User: The target is an amino acid transporter from Hoeflea, possibly just one domain of it, and the binder is a 90-residue minibinder.

Target sequence: MPGQRLAETLHAIANAAPAASGNWWIIGSGALVLSGIDIGEPHDIDLFTDRASALVFLDYWKQPVPPPQPDPHFRSDPFARICIEGLLPIDLLADLHLHENGHWNPVRLESRIAVDWAGATVFVPSLEEQHTLFLRFGRKKDRERAALIGDRLSHRQA

Starting design: MRDYRIVLAEYLRLDERGRPYTLFAAAIELDDDDEEALREVRRRLRRAARRRGFRALPSKIEDGALYFTFRAYNLSIEEALAFLERVVAQ

A model of the two together, with the target as the first chain:
Amino acid sequence: MPGQRLAETLHAIANAAPAASGNWWIIGSGALVLSGIDIGEPHDIDLFTDRASALVFLDYWKQPVPPPQPDPHFRSDPFARICIEGLLPIDLLADLHLHENGHWNPVRLESRIAVDWAGATVFVPSLEEQHTLFLRFGRKKDRERAALIGDRLSHRQA
Amino acid sequence: MRDYRIVLAEYLRLDERGRPYTLFAAAIELDDDDEEALREVRRRLRRAARRRGFRALPSKIEDGALYFTFRAYNLSIEEALAFLERVVAQ
């Protein structure tokens, strides 16, 4: 069923979130969909937060804290891919840092937009910050997504 | 000759005997979505890594990029990038 797994996943995150003390966001392709940009159903949900809150999410879902794994683009401490039956995979991104020209720079978001999706309240960055984030992520697919946002922001029949 | 893009990160580690080594994590894109070309680059990189005594970890091709990670002793990130570029550029 289109959108059902997305809605169930957002509900699962929203139900777990009150235990966490820090801010959290949906970022990546899920955030684009939540912001009204039609890319189809996302394959996973990227959940960005601080380390303390991430440990609360893992505890709530009874998941272990995985060991760090090397990646050329992203560093999270921890990073966890959470697979629960009936949900989209959740990529938990604690203290996310991005590889930029030989340097690892933290992700810091200045905006936080509340979105009510099928009765779940979740948070995304503004479209302007999402645009910047996709350019910073830098993979081929991220650059394509940044272009979609740029089109929308320009208001050129997008 | 061929347009490509390499992103390379290093992770300093200790082996089982306490000797330091580096894990080099690379993402390699070619200018078009030619998966067969990426598979050929993967084959050449695995061969070249073996000749240099680098231990290639399992790789994957995902979303138009080859993810290639290898372990090496006594290799700087500049030297690791040069190694990758020689193979990718042909």
């Amino acid at each position: 069923m289109p959108g059902q797994r997305l809605a169930e996943t957002l509900h699962a995150i929203a139900n777990a979130a009150p235990a966490a003390s820090g801010n959290w966001w949906i970022i990546g392709s899920g955030a684009l969909v939540l912001s009204g940009i039609d890319i189809g159903e996302p394959h996973d949900i990227d959940l960005f937060t601080d380390r303390a809150s991430a440990l609360v999410f893992l505890d709530y879902w009874k998941q272990p804290v995985p060991p760090p794994q090397p990646d050329p683009h992203f560093r999270s401490d921890p990073f966890a891919r959470i697979c629960i039956e009936g949900l989209l995979p959740i990529d938990l991104l604690a203290d996310l840092h991005l590889h930029e020209n030989g340097h690892w720079n933290p992700v810091r978001l200045e905006s936080r937009i509340a979105v009510d999706w099928a009765g779940a309240t979740v948070f995304v960055p503004s479209l302007e910050e999402q645009h910047t984030l996709f350019l910073r992520f830098g993979r081929k697919k991220d650059r394509e997504r940044a272009a979609l946002i740029g089109d929308r922001l320009s208001h050129r029949q997008a | 000759m061929r347009d490509y893009r390499i992103v390379l990160a290093e992770y300093l580690r200790l082996d089982e005997r306490g000797r330091p080594y580096t894990l080099f994590a690379a993402a390699i894109e070619l200018d078009d979505d030619d998966e067969e070309a990426l598979r050929e680059v993967r084959r050449r990189l695995r061969r070249a890594a073996r000749r240099r005594g680098f231990r290639a970890l399992p790789s994957k091709i995902e979303d138009g990029a080859l993810y290639f990670t290898f372990r090496a002793y006594n290799l700087s990130i500049e030297e690791a990038l040069a190694f990758l570029e020689r193979v990718v550029a042909q």

How does the binder sit?

Expert: Every structure here is a computed model, and every verdict on binding is a prediction too, with nothing measured. The binder lays its strands against a target loop containing P70, D71, P72 and H73. Binder residues V7, A27 and Y67 rest on P72 and H73, A25 covers P70 through P72, A9 meets the target's W104, and Y11 reaches P70, D71 and R75. Nearby, the binder's D33, D63 and E29 form salt bridges with the target's K140, K141 and R143, respectively.

This design is the first reference, and any design that beats the reference replaces it.

User: What happens with A to M at position 25?

Expert: A25, on the binder's second strand, lies against the target's P70, D71 and P72. Predicted binding is much weaker with methionine, and no reliable binding pose emerges. The loop probably sits too close to leave room for a long side chain. A25 stays.

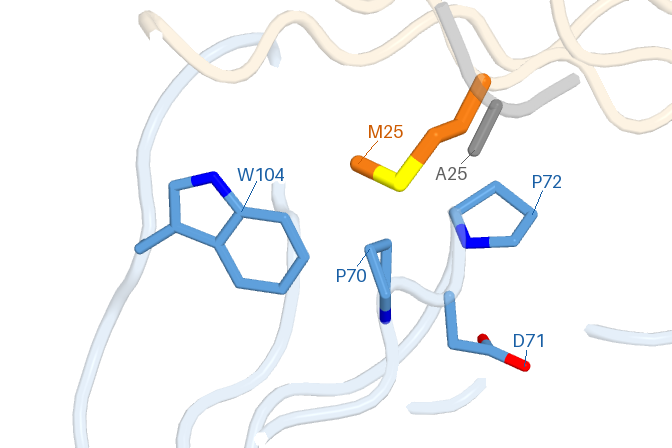
A to M at position 25 beside target P70, D71, P72 and W104, with the old side chain gray, the new one orange and the target's residues blue. Here and below, any dashes link polar atoms that lie close in one sampled model; the discussion ignores those that don't recur across predictions.

User: And A to S at position 26?

Expert: A26, on the same strand, only grazes the target's P72. The serine design comes out ahead in the prediction and becomes the reference. S26 grazes P72 just as alanine does, so the contacts don't explain the gain.

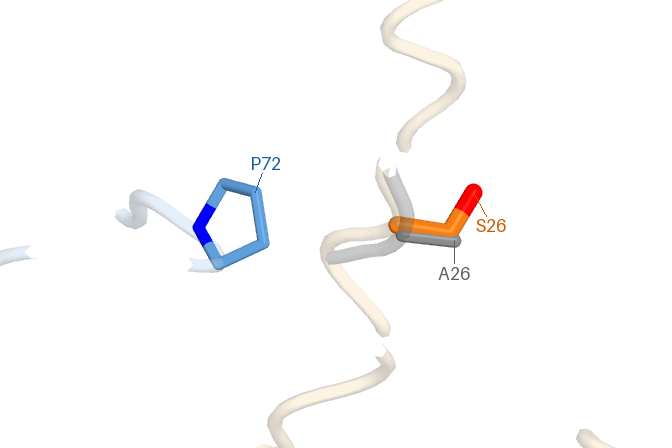
A to S at position 26, with target P72.

User: How about D to Q at position 63?

Expert: D63 sits in a binder loop, lying against the target's K141 and forming a salt bridge with it. With glutamine, predicted binding is weaker. Q63 only brushes K140 and K141, and a neutral amide cannot form the salt bridge, which is the likely cost. The reference keeps D63.

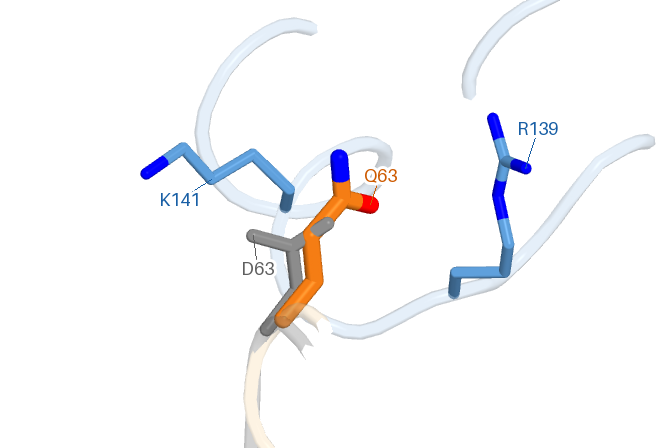
D to Q at position 63, near target R139 and K141.

User: What does S to M at position 26 do?

Expert: S26 has only its faint contact with the target's P72. This design falls behind in the prediction, so serine remains. Methionine makes the same faint contact, so any trouble may lie in fitting a longer side chain into the binder itself.

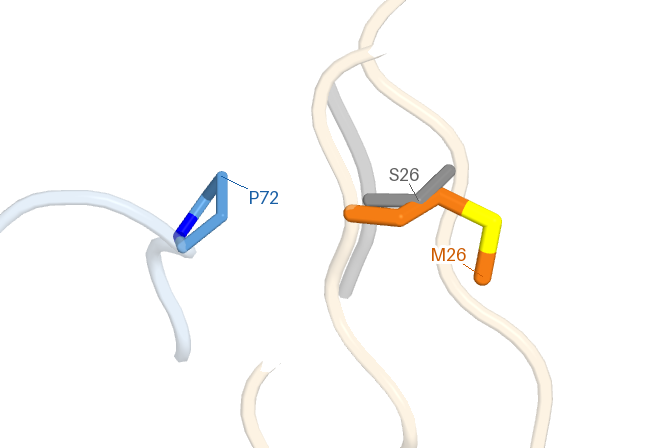
S to M at position 26, alongside target P72.

User: What about A to Q at position 9?

Expert: In the reference, A9 on the first strand rests on the target's P72. The prediction puts glutamine far behind, and the binder has no dependable placement. A longer, polar side chain probably fits poorly against the proline ring. The edit is dropped.

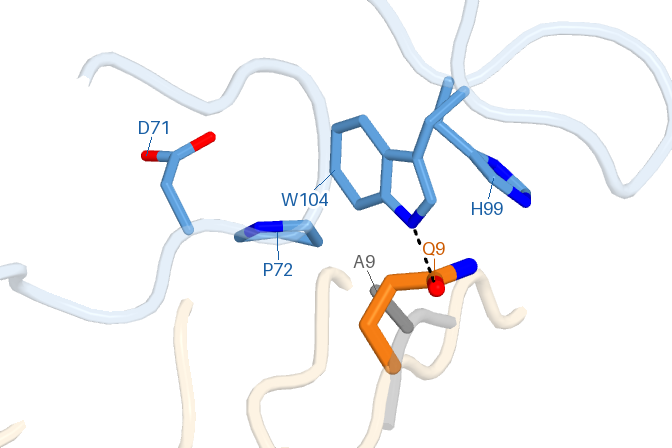
A to Q at position 9, among target D71, P72, H99 and W104.

User: Suppose the edit is E to W at position 29.

Expert: E29, on the second strand, lies against the target's K140, hydrogen bonds to its backbone and forms a salt bridge with R143. Predicted binding is far weaker with tryptophan, and no convincing complex forms. The edit removes a negative charge and adds a bulky ring beside positive residues, and either could be responsible. E29 is retained.

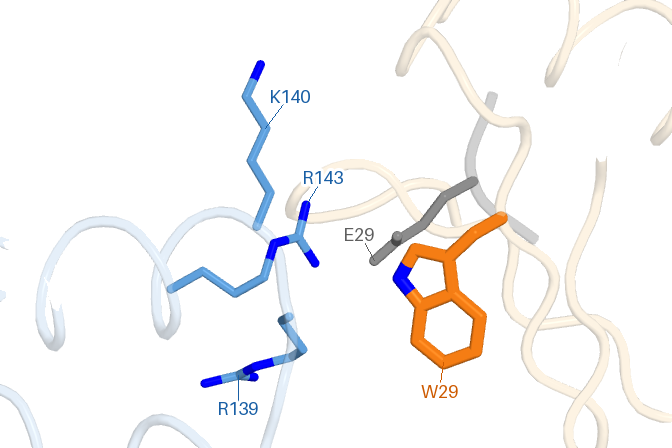
E to W at position 29, with target R139, K140 and R143.

User: How does A to I at position 27 fare?

Expert: A27 sits against the target's P72 and H73. Isoleucine comes out far behind in the prediction, without a trustworthy pose. Its branched side chain plausibly holds the second strand away from the loop. Alanine stays.

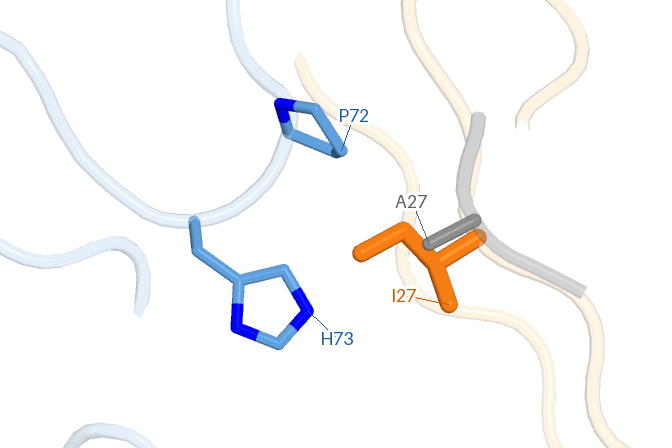
A to I at position 27, facing target P72 and H73.

User: And Y to E at position 11?

Expert: Y11, on the first strand, lies against the target's P70, D71 and R75 and hydrogen bonds to the backbone of D71. Predicted binding is much stronger with glutamate, making this design the reference. Yet E11 only skims P70 and shows no salt bridge with R75, so new contacts don't account for the result. Perhaps removing the large ring lets the strands settle better against the loop.

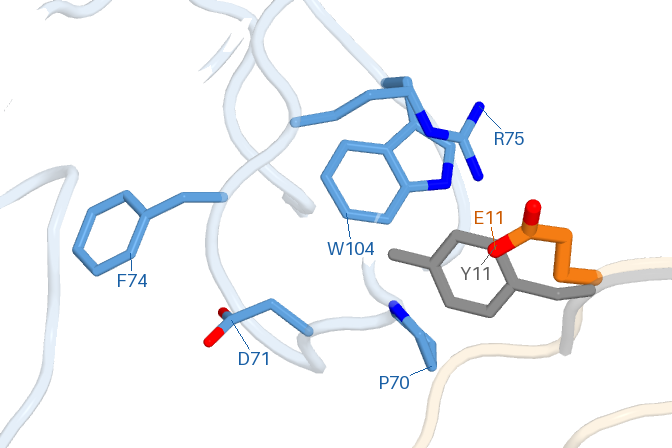
Y to E at position 11, with target P70, D71, F74, R75 and W104.

User: What comes of A to G at position 9?

Expert: A9 now touches the target's P72 and H99. With glycine, predicted binding is much weaker and the pose is uncertain. Glycine gives up the methyl group and tends to loosen a strand. Taken with the glutamine result, this suggests that alanine, which stays, is about the right size.

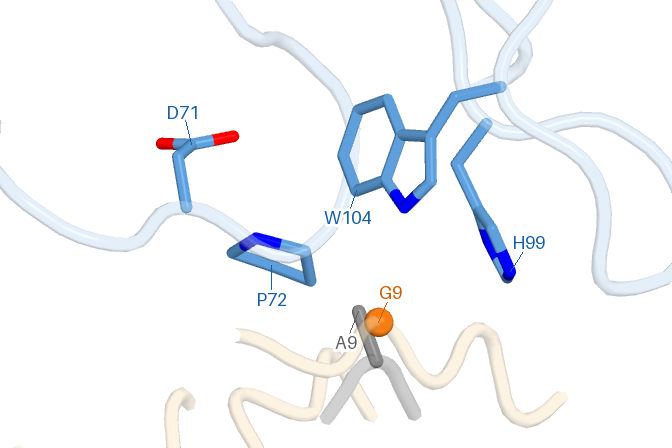
A to G at position 9, near target D71, P72, H99 and W104.

User: What about S to Q at position 26?

Expert: S26 still just grazes the target's P72. The glutamine design lands far behind in the prediction and is set aside. Q26 grazes P72 too, so the contacts offer no explanation. Glutamine is polar like serine but long like methionine, which points to size as the problem.

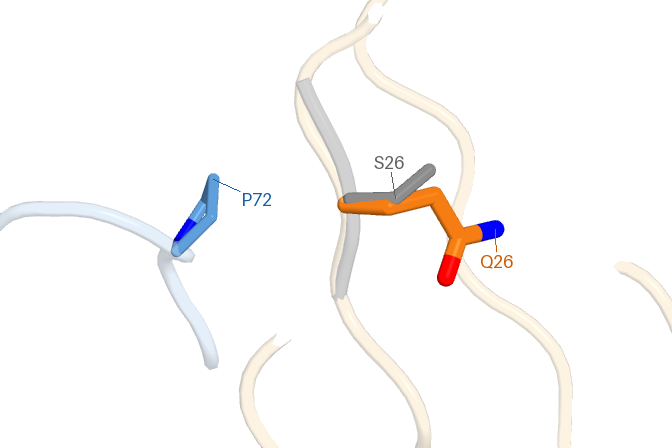
S to Q at position 26, shown with target P72.

User: And A to K at position 27?

Expert: In this reference, A27 rests on the target's P72. Lysine makes predicted binding far weaker, with no reliable pose. As with isoleucine, crowding is a likely cause, and a positive charge near the target's R139 may add to it. A27 remains.

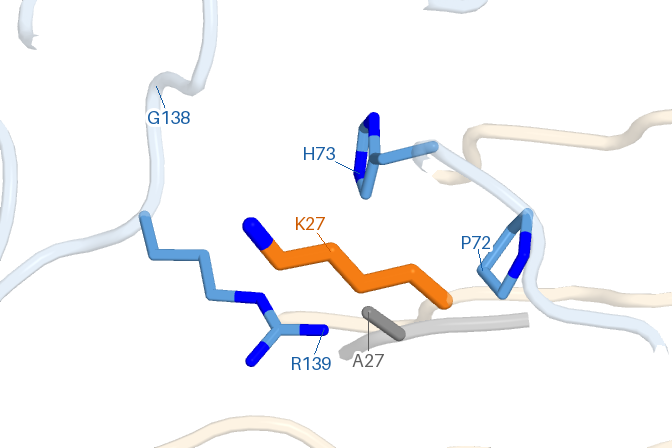
A to K at position 27, with target P72, H73, G138 and R139.

User: What does R to V at position 13 do?

Expert: R13, on the first strand, lightly touches the target's P68 and P70. Valine comes out behind in the prediction. V13 makes no lasting contact with the target, and the binder's V7 also loses its contact with H73. Arginine's long reach may help keep the strand in position, and the reference keeps it.

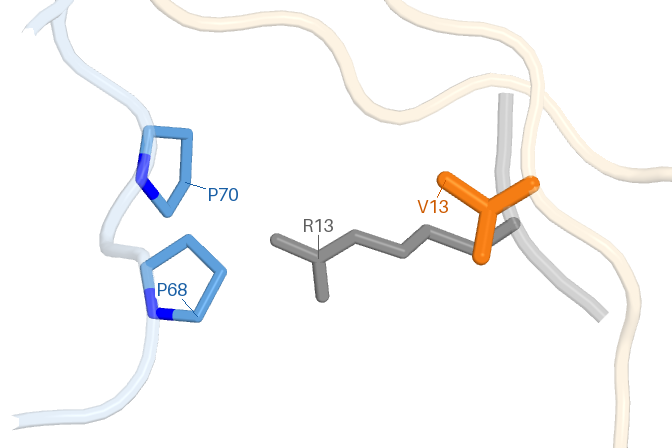
R to V at position 13, near target P68 and P70.

User: How about S to W at position 26?

Expert: The serine's contact is again a light touch on the target's P72. Predicted binding is much weaker with tryptophan, and the binder finds no dependable placement. So large a ring may distort the strand that carries A25 and A27. S26 stays.

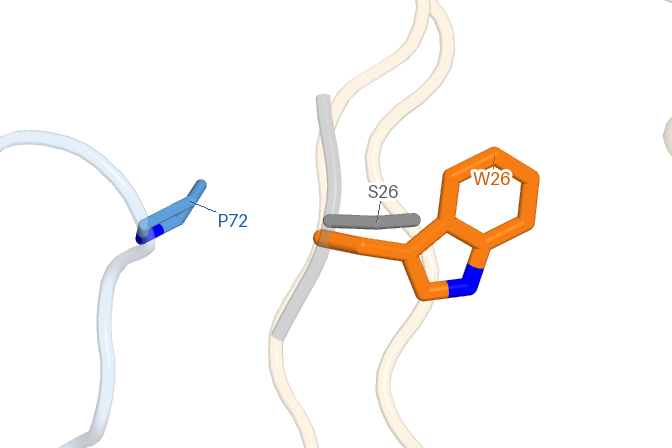
S to W at position 26, beside target P72.

User: What happens with L to E at position 81?

Expert: L81 is on the binder's second helix and has no consistent contact with the target. The glutamate design comes out ahead in the prediction and becomes the reference. E81 has no such contact either, so the effect is presumably indirect, perhaps through the binder's fold or overall charge.

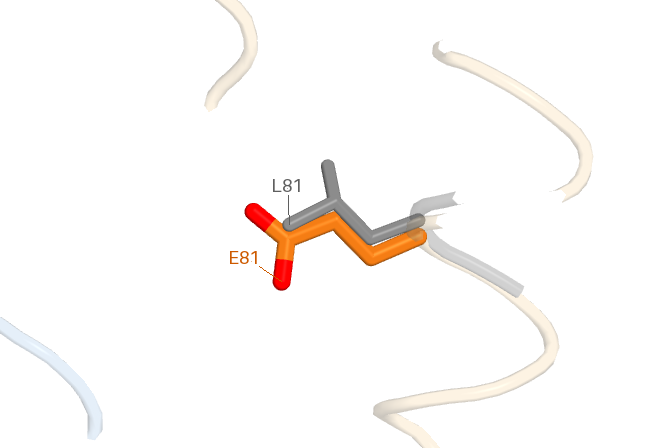
L to E at position 81, with no target residue close enough to be drawn.

User: And A to L at position 27?

Expert: A27 lies against the target's P72. Leucine trails far behind in the prediction, so the reference stands. L27 reaches H73 and R139 as well as P72, but wider contact need not mean a better fit. Like isoleucine and lysine, it is probably too large for this spot.

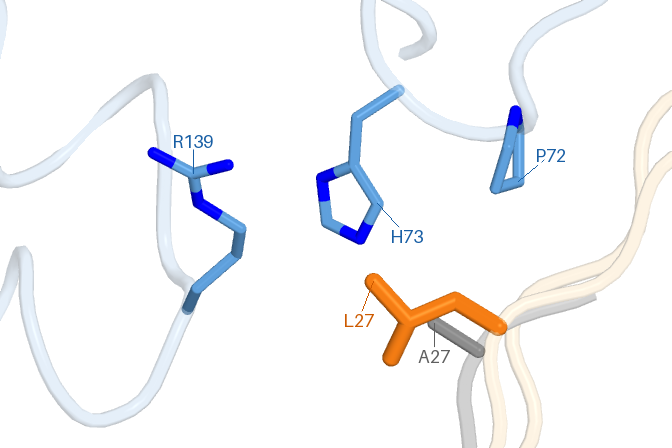
L in place of A at position 27, with target P72, H73 and R139.

User: Which design is best overall?

Expert: The best carries A to S at position 26, Y to E at position 11 and L to E at position 81. Its predicted binding is much stronger than that of the starting design, and its interface is modelled with confidence.

Final design: MRDYRIVLAEELRLDERGRPYTLFASAIELDDDDEEALREVRRRLRRAARRRGFRALPSKIEDGALYFTFRAYNLSIEEAEAFLERVVAQ

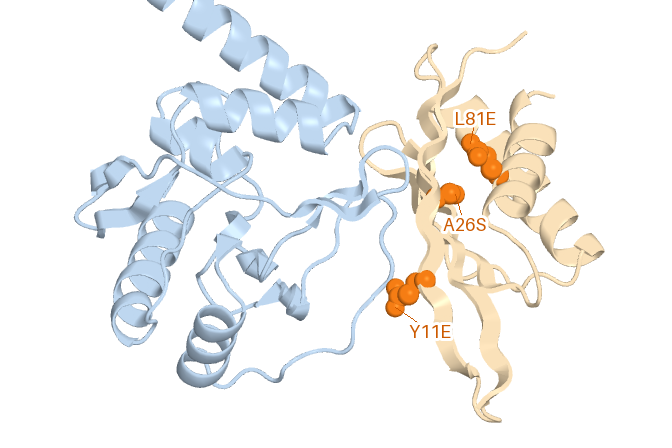
The whole final complex, with the target pale blue, the binder pale orange and the side chains that differ from the start as orange spheres.

User: So what does this target want from a binder?

Expert: The predictions favor a close fit against the target's loop from P70 to H73, with alanine at binder positions 9, 25 and 27. Every larger replacement tried there falls far behind, as does glycine at 9. The binder's V7, L23 and Y67 also lie on this loop, though no edit tests them.

They also favor acidic side chains facing the target's K140, K141 and R143. Binder E29 and D63 each beat the neutral replacement tried, and D33 adds an untested salt bridge.

Elsewhere on the binder, the predictions prefer serine at 26, arginine over valine at 13, glutamate over tyrosine at 11 and glutamate over leucine at 81, for reasons the contacts explain only partly or not at all. The things to avoid are added bulk at 9 and 25 through 27, glycine at 9, and losing the negative charges that face the target's basic patch.